# A nanobody on the helical surface of a SnoaL-like protein

The surface this nanobody covers on its target, a bacterial SnoaL-like domain-containing protein, is mostly helical. A stretch of glycine and alanine lies between glutamates, with a nonpolar patch alongside and a short loop at one end.

Target sequence: MNEHTPAAVAAAYFEALASGDVPTAMAQLSPQVVWHQPGANRFSGEHAGVEGVGALLGGMMEASNGSFQLAVTGPAMVNGELVAVPVRFSGTNADASMDMAGVDLLTVRDGKIAAVHLFSADGAAEDAFWGRV

Starting nanobody: QVQLVESGGGLVQAGGSLRLSCAASGFKIFFYRMAWFRRAPGKEREFVAAIRALTDSTFYTDSVKGRFTISRDHAKNTVSLQMNSLRPEDTAVYYCAAKLISRDPSEPYKFWGQGTRVTVSA

Modelled complex:
């Protein structure tokens, strides 16, 4: 019964990411998922569906020459359908590096991730890293 | 740094088999359409096979259907081309290519390997 709770879905997602099992991580997403990137950079805004999220994540890996990393830094915090997960993410490109704290806020419905909102501790640094728009 | 490195080419008799491998670094192949192309001596590079981003959907040029199989291994981040029932006309340099999933199917492949030579003798 626990496998469909917001906490269990979030755990499955981040555990798969941590082991490099991208197909299993992406399988936790609803086909109608919306992923919300913060700030005012080339990746900012809404990314819809598994294909939209795939293009976002693939683009970030490409833009960082494979260096982009995200790690969970504390316990998942649940409120109803919402799971807030403290993270740290980093990357390097030809011109700069970034390394900062953030929060992933997951909305879990019907045992799938329906939405993700990413929060970045230093939005200006992240915008500069990805490319301000 | 993004790289695609092909291996597994060589000399094989007609009717034989080879398995080509393409190791990707700097990106996750899950998010990319991965493809094999080939260029025979004196000819233009031609499409051979592809595997769609996010799924296992595959596509092949007519001359290789039923003989060649494209596959991928997400754990190793590799794409393979199993080539069976090889013919002398399959002789070519084989290239691995990648493009990020996109709503625009006309976008060209952005990343290319250096190629691996396959020679099929009578």
């Amino acid at each position: 019964m626990n496998e469909h709770t917001p906490a269990a879905v979030a755990a499955a997602y981040f555990e798969a990411l941590a082991s490099g099992d991208v197909p299993t991580a992406m399988a936790q997403l609803s086909p109608q998922v919306v992923w919300h990137q913060p700030g005012a950079n080339r990746f900012s805004g809404e990314h819809a569906g598994v294909e939209g999220v795939g293009a976002l994540l693939g683009g970030m890996m490409e833009a960082s020459n494979g260096s982009f990393q995200l790690a969970v830094t504390g316990p998942a915090m649940v409120n109803g359908e919402l799971v807030a997960v403290p993270v740290r993410f980093s990357g390097t490109n030809a011109d700069a590096s970034m390394d900062m704290a953030g929060v992933d806020l997951l909305t879990v419905r019907d045992g799938k991730i329906a939405a993700v909102h990413l929060f970045s501790a230093d939005g200006a640094a992240e915008d500069a890293f990805w490319g301000r728009v | 740094q993004v790289q695609l490195v092909e291996s597994g080419g060589g000399l094989v008799q007609a009717g034989g088999s080879l398995r080509l491998s393409c190791a990707a670094s700097g990106f996750k192949i899950f998010f990319y359409r991965m493809a094999w192309f080939r260029r025979a001596p004196g000819k233009e590079r031609e499409f051979v096979a592809a595997i769609r981003a996010l799924t296992d959907s595959t596509f092949y040029t007519d001359s290789v259907k039923g003989r060649f199989t494209i596959s991928r291994d997400h754990a190793k981040n590799t794409v393979s081309l199993q080539m069976n029932s090889l013919r002398p006309e399959d002789t070519a340099v084989y290239y691995c290519a990648a493009k990020l999933i996109s709503r625009d199917p006309s976008e060209p492949y952005k990343f290319w390997g250096q190629g691996t030579r396959v020679t099929v003798s009578a």

Every structure here is predicted, and every binding outcome is inferred from those models rather than measured. Residues are numbered sequentially along each chain, not by an antibody scheme. Each round makes a substitution in one of the nanobody's binding loops (CDR1, CDR2 or CDR3) and compares the variant with the current lead, the best design so far.

## CDR3 and CDR1 over the glycine-rich helix

Round 1 makes Ile101→Leu in CDR3, and the variant scores below the starting design, which remains the current lead. Ile101 rests against target Glu51 and Ala55, whereas the leucine variant cannot be placed on the target with confidence. The two side chains are isomers of similar hydrophobicity, so the difference probably lies in shape.

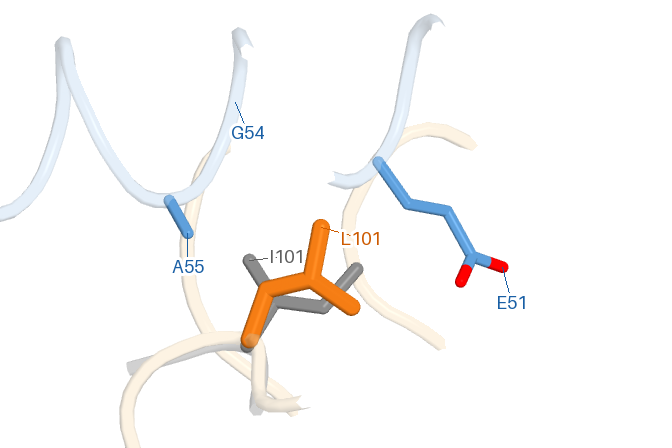
Ile101→Leu beside target Glu51, Gly54 and Ala55, with the old side chain in gray, the new one in orange and target residues in blue. Dashes in these pictures mark polar contacts in a single prediction; the text counts only contacts that most of the models share.

With Tyr32→Ser in CDR1, round 2 reduces predicted binding. Tyr32 forms a hydrogen bond with target Glu62, and the serine variant has no reliable binding mode. Serine keeps a hydroxyl but holds it close to the backbone, likely too far from the carboxylate.

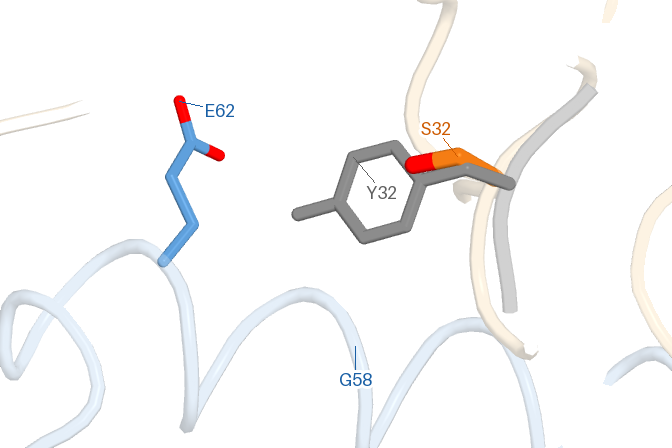
Tyr32→Ser, shown with target Gly58 and Glu62.

Leu100→Phe, the CDR3 substitution of round 3, scores below the current lead. Leu100 lies against target Gly58, where the absence of a side chain lets a nonpolar group approach the helix backbone. With phenylalanine the modelled complex is uncertain; a larger, rigid ring may fit this space less well.

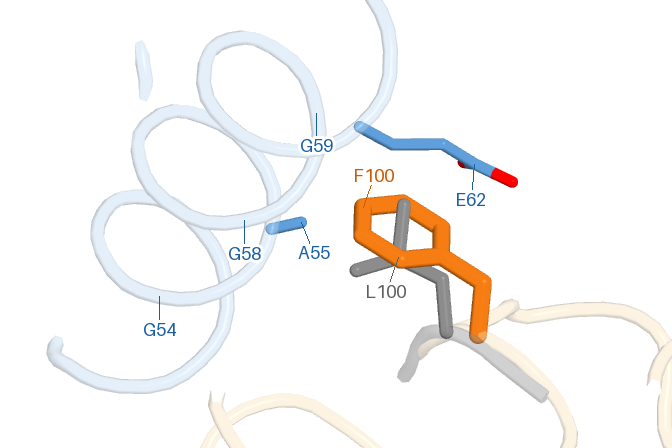
Leu100→Phe beside target Gly54, Ala55, Gly58, Gly59 and Glu62.

Round 4 tries Leu100→Thr, and predicted binding is reduced. No dependable arrangement replaces leucine's contact with target Gly58. Threonine is shorter and partly polar, so it plausibly covers the helix less effectively.

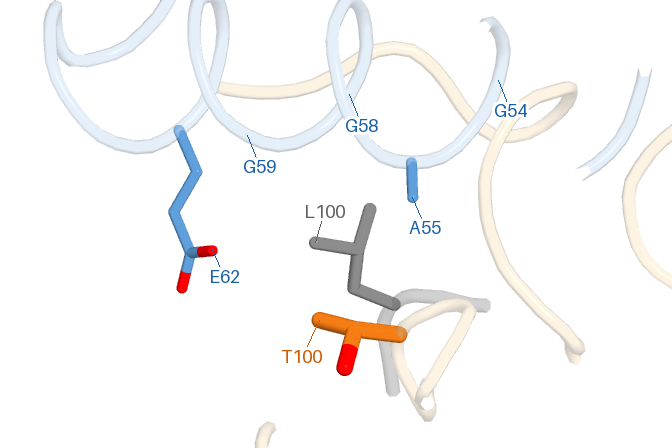
Leu100→Thr, shown with target Gly54, Ala55, Gly58, Gly59 and Glu62.

In round 5, Phe31→Asn in CDR1 scores below the current lead. Phe31 spans neighbouring target helices, touching Val22 and Met26 on one and Gly54, Leu57 and Gly58 on the other. The asparagine variant has no well-defined placement. A small polar amide is unlikely to fill the nonpolar space that the ring occupies.

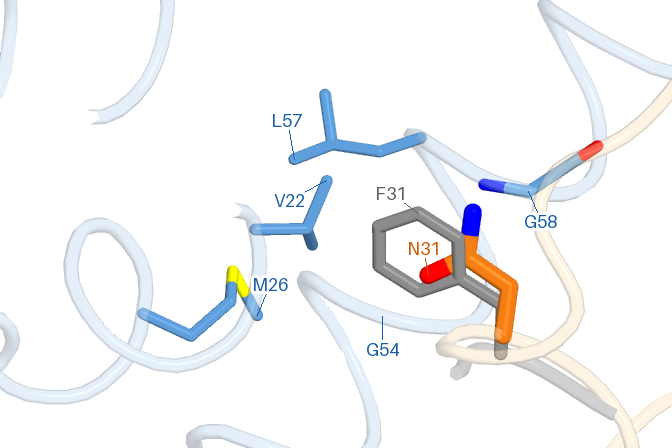
Phe31→Asn, with the variant laid onto the earlier design's pose, near target Val22, Met26, Gly54, Leu57 and Gly58.

Leu100→Asn follows in round 6 and reduces predicted binding. The contact with target Gly58 gives way to an uncertain complex. Asparagine branches much as leucine does, but burying its amide costs hydrogen bonds to water. Together, the variants at this position suggest that both moderate size and nonpolar character matter.

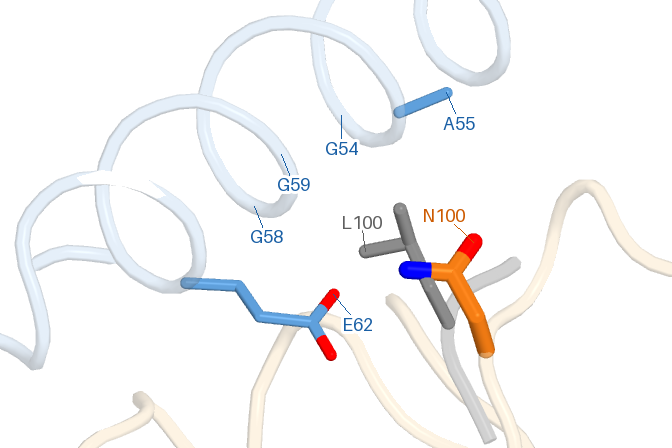
Leu100→Asn alongside target Gly54, Ala55, Gly58, Gly59 and Glu62.

Round 7 introduces Ile101→Pro, which scores below the current lead. Isoleucine's packing against target Glu51 and Ala55 has no trustworthy counterpart in the new model. Proline reaches less far and restricts the backbone, so, like leucine, it may present a less suitable shape to the helix.

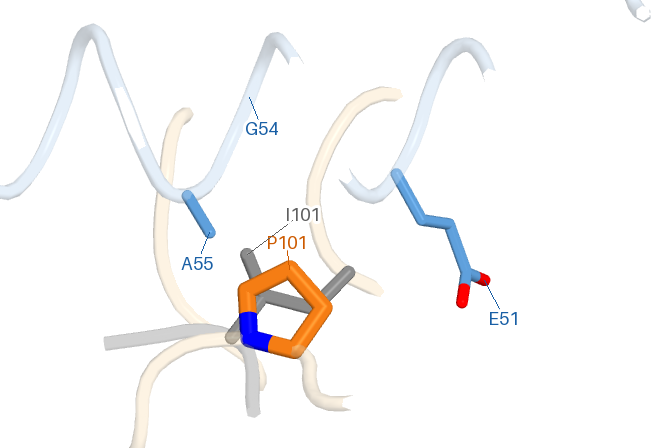
Ile101→Pro near target Glu51, Gly54 and Ala55.

After Tyr32→Asn in round 8, predicted binding is reduced, and the starting design is still the current lead. Tyrosine's hydrogen bond to target Glu62 is given up, and the variant's position is unresolved. Asparagine can donate hydrogen bonds, but it shares serine's lack of reach and of a ring, either of which could explain the result.

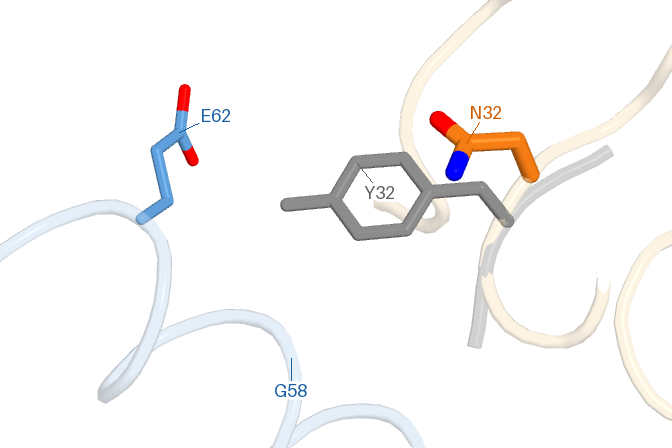
Tyr32→Asn beside target Gly58 and Glu62.

## CDR1 at the target loop and the nonpolar patch

Round 9 makes Gly26→Asn in CDR1; the variant scores above the starting design and becomes the current lead. Gly26 has a backbone-to-backbone hydrogen bond with target Gly66, whereas Asn26 only grazes target Met61, Asn65 and Gly66. These faint contacts do not explain the gain. One possibility is that replacing a flexible glycine steadies the loop.

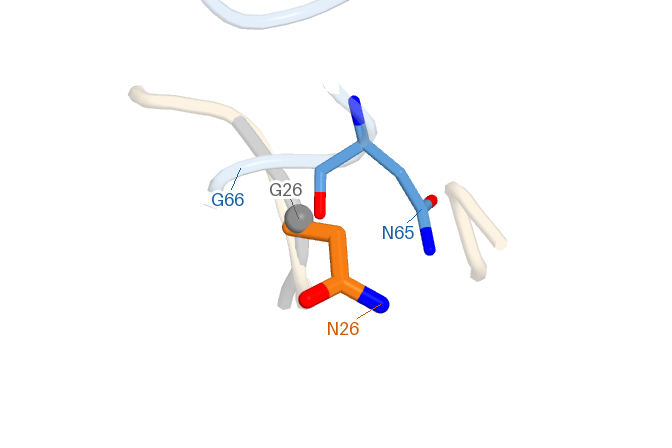
Gly26→Asn, shown with target Asn65 and Gly66.

Phe30→Trp in CDR1, tested in round 10, scores far below the current lead. Phe30 sits on the nonpolar patch of target Val22, Pro23 and Met26, while the tryptophan variant finds no convincing placement. Aromatic character alone appears insufficient, and the larger indole may be hard to accommodate.

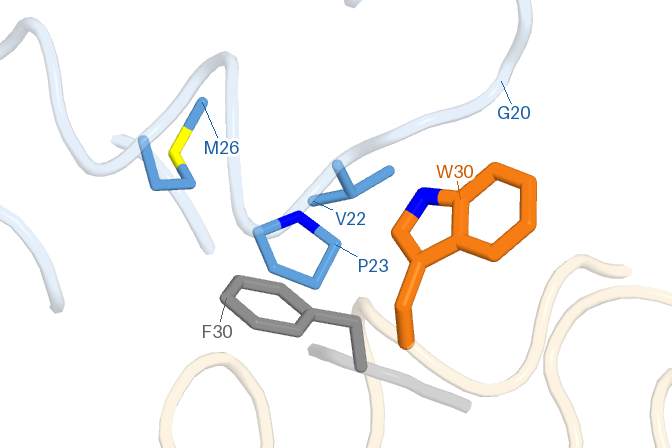
Phe30→Trp near target Gly20, Val22, Pro23 and Met26.

Round 11 tries Phe30→Gln, and predicted binding is greatly reduced. The ring that covers target Val22, Pro23 and Met26 is gone, and the modelled complex is unreliable. A flexible polar side chain is probably a poor partner for this patch. Taken with tryptophan, the result points to a close match to phenylalanine's size and chemistry.

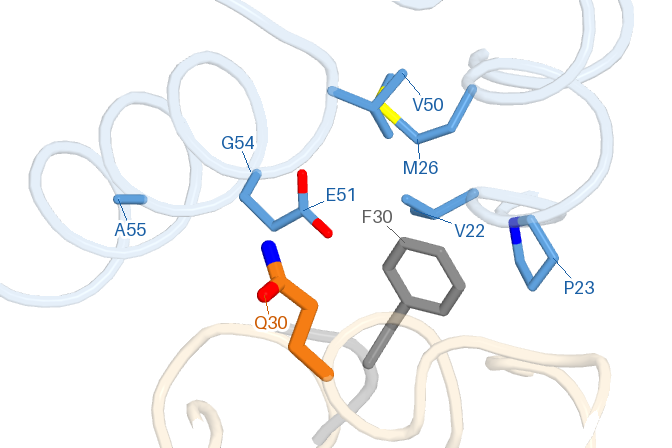
Phe30→Gln, shown with target residues including Val22, Pro23 and Met26.

## Around the target's glutamates

In round 12, Arg52→Phe in CDR2 scores below the current lead. Arg52 forms a salt bridge with target Glu51, whereas Phe52 makes no lasting contact with the target. The cost could come from losing the charge pair or from introducing a hydrophobic ring with nothing on the target to pack against; this round cannot separate the two.

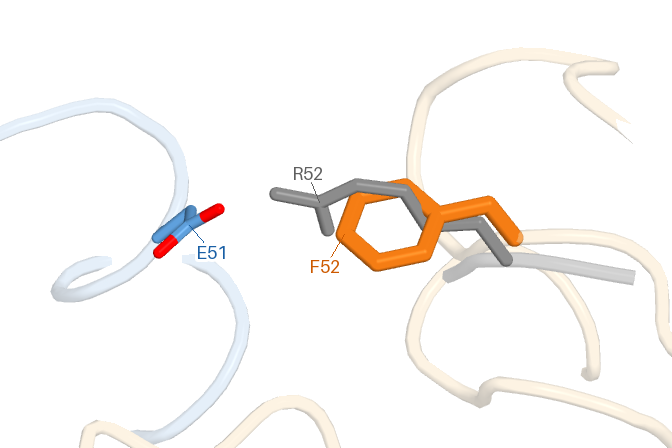
Arg52→Phe beside target Glu51.

Arg33→Asp, in CDR1, improves predicted binding in round 13 and joins Asn26 in the current lead. Neither residue touches the target consistently, so direct contacts offer no explanation. The charge reversal may act within the nanobody, perhaps by easing repulsion among its positively charged loop residues.

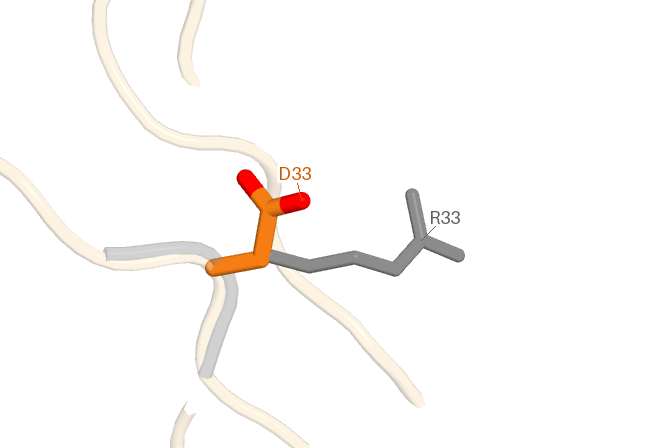
Arg33→Asp, with no target residue close enough to be drawn.

Round 14 makes Tyr32→Asp, which scores far below the current lead. The hydrogen-bond donor for target Glu62 is removed, and no credible binding mode emerges. Aspartate is short, like serine and asparagine, and its negative charge may also repel the glutamate. The lead has changed since those rounds, however, so the larger drop cannot be assigned to charge alone.

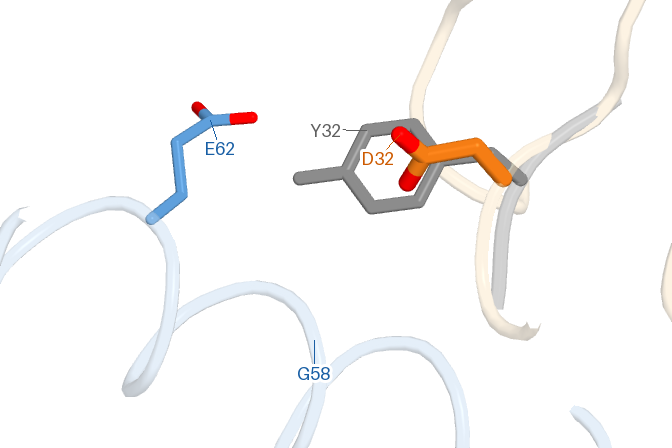
Tyr32→Asp, with the variant laid onto the earlier design's pose, near target Gly58 and Glu62.

With Ile101→Met in round 15, predicted binding is essentially unchanged, and isoleucine stays. In the current lead, Ile101 touches target Glu51, Gly54 and Ala55; methionine keeps the contacts with Gly54 and Ala55. Its flexible, unbranched chain may adapt to the helix where leucine and proline do not, although those are tested in an earlier design.

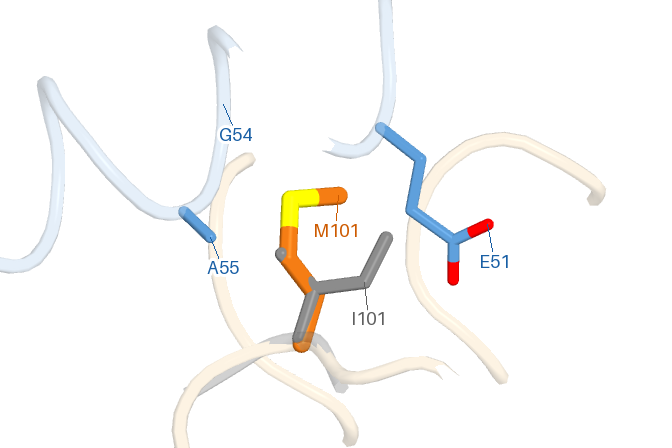
Ile101→Met alongside target Glu51, Gly54 and Ala55.

Arg52→His, in round 16, scores about level with the current lead and is not carried forward. The salt bridge to target Glu51 disappears, and histidine forms no persistent target contact. The bridge therefore seems dispensable, at least with Asp33 present. Phenylalanine's poorer result may reflect its greater hydrophobicity, or the different design in which it is tested.

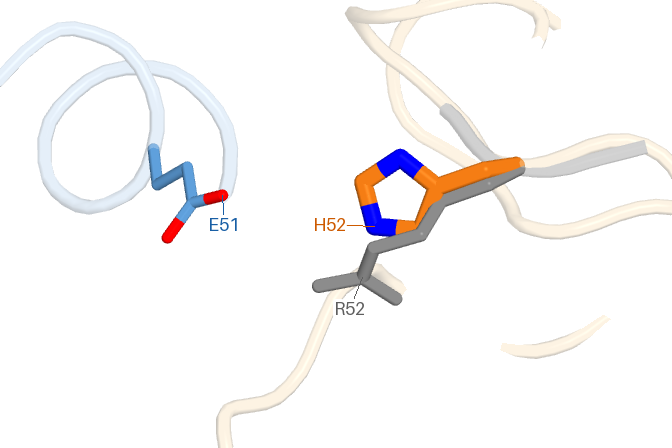
Arg52→His, shown with target Glu51.

Round 17 places Leu54→Lys in CDR2, and predicted binding is reduced. The nanobody's Leu54 packs against target Val50 and Glu51, while lysine retains only the Val50 contact. Despite the opposite charges, no salt bridge to the glutamate appears. Nonpolar packing seems more useful at this position than an added positive charge.

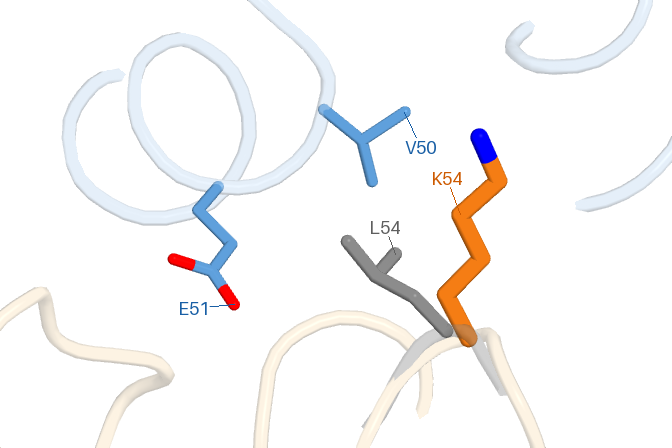
Leu54→Lys near target Val50 and Glu51.

## The flank of CDR1

Lys28→Leu in CDR1, the substitution of round 18, scores above the current lead and is kept. Lys28 lies against target Val22, whereas Leu28 packs against target Met61, a suitable nonpolar partner. Nearby, the nanobody's Asn26 gains packing against target Asn65 and a backbone-to-backbone hydrogen bond with target Gly66. The improvement may thus come both from leucine's own contact and from a better seating of the loop.

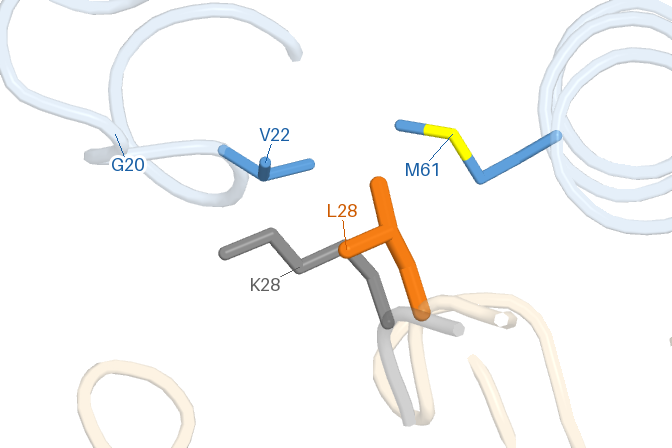
Lys28→Leu beside target Gly20, Val22 and Met61.

## The interface as a whole

The best design of the series carries Gly26→Asn + Lys28→Leu + Arg33→Asp. It scores far above the starting design, and its interface is predicted with moderate confidence.

Final nanobody: QVQLVESGGGLVQAGGSLRLSCAASNFLIFFYDMAWFRRAPGKEREFVAAIRALTDSTFYTDSVKGRFTISRDHAKNTVSLQMNSLRPEDTAVYYCAAKLISRDPSEPYKFWGQGTRVTVSA

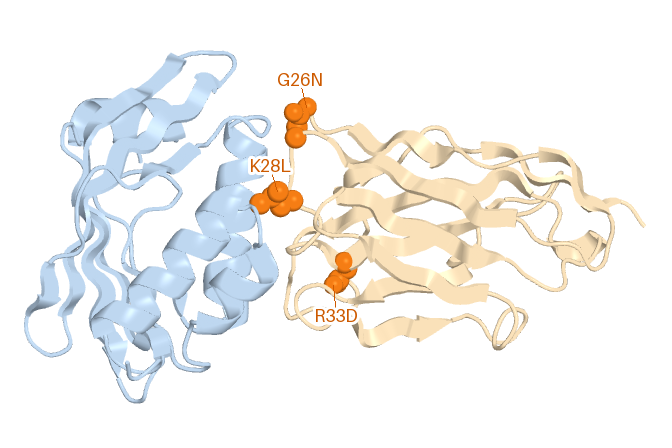
The whole final complex, with the target in pale blue, the nanobody in pale orange and the side chains that differ from the start as orange spheres.

The predictions favor closely fitted nonpolar side chains at the centre of the interface. The nanobody's Phe30 covers target Val22, Pro23 and Met26, and its Phe31 links that patch to the glycine-rich helix. Along the helix, medium-sized aliphatic residues do best: leucine at binder position 100, and isoleucine or methionine at 101. Leucines at binder positions 28 and 54 extend the packing to target Met61 and Val50.

Polar contacts surround this centre. Target Glu62 takes a hydrogen bond from the nanobody's Tyr32, whose long aromatic side chain is preferred over every replacement tried. The same glutamate meets binder Lys110 in a salt bridge and Phe111 through packing, though neither is varied here. Target Glu51 pairs with binder Arg52, where histidine does about as well, and in the final model with the untested Arg103. Asparagine at binder position 26 and aspartate at 33 are also favored, the latter apparently for indirect reasons.

In the binder, the predictions argue against polar residues at 30, 31 and 100, bulkier side chains at 30 and 100, and short ones at 32. They likewise disfavor leucine or proline at 101, phenylalanine at 52 and lysine at 54. On this target they favor keeping the aromatic and aliphatic core intact and varying the CDR1 positions around it.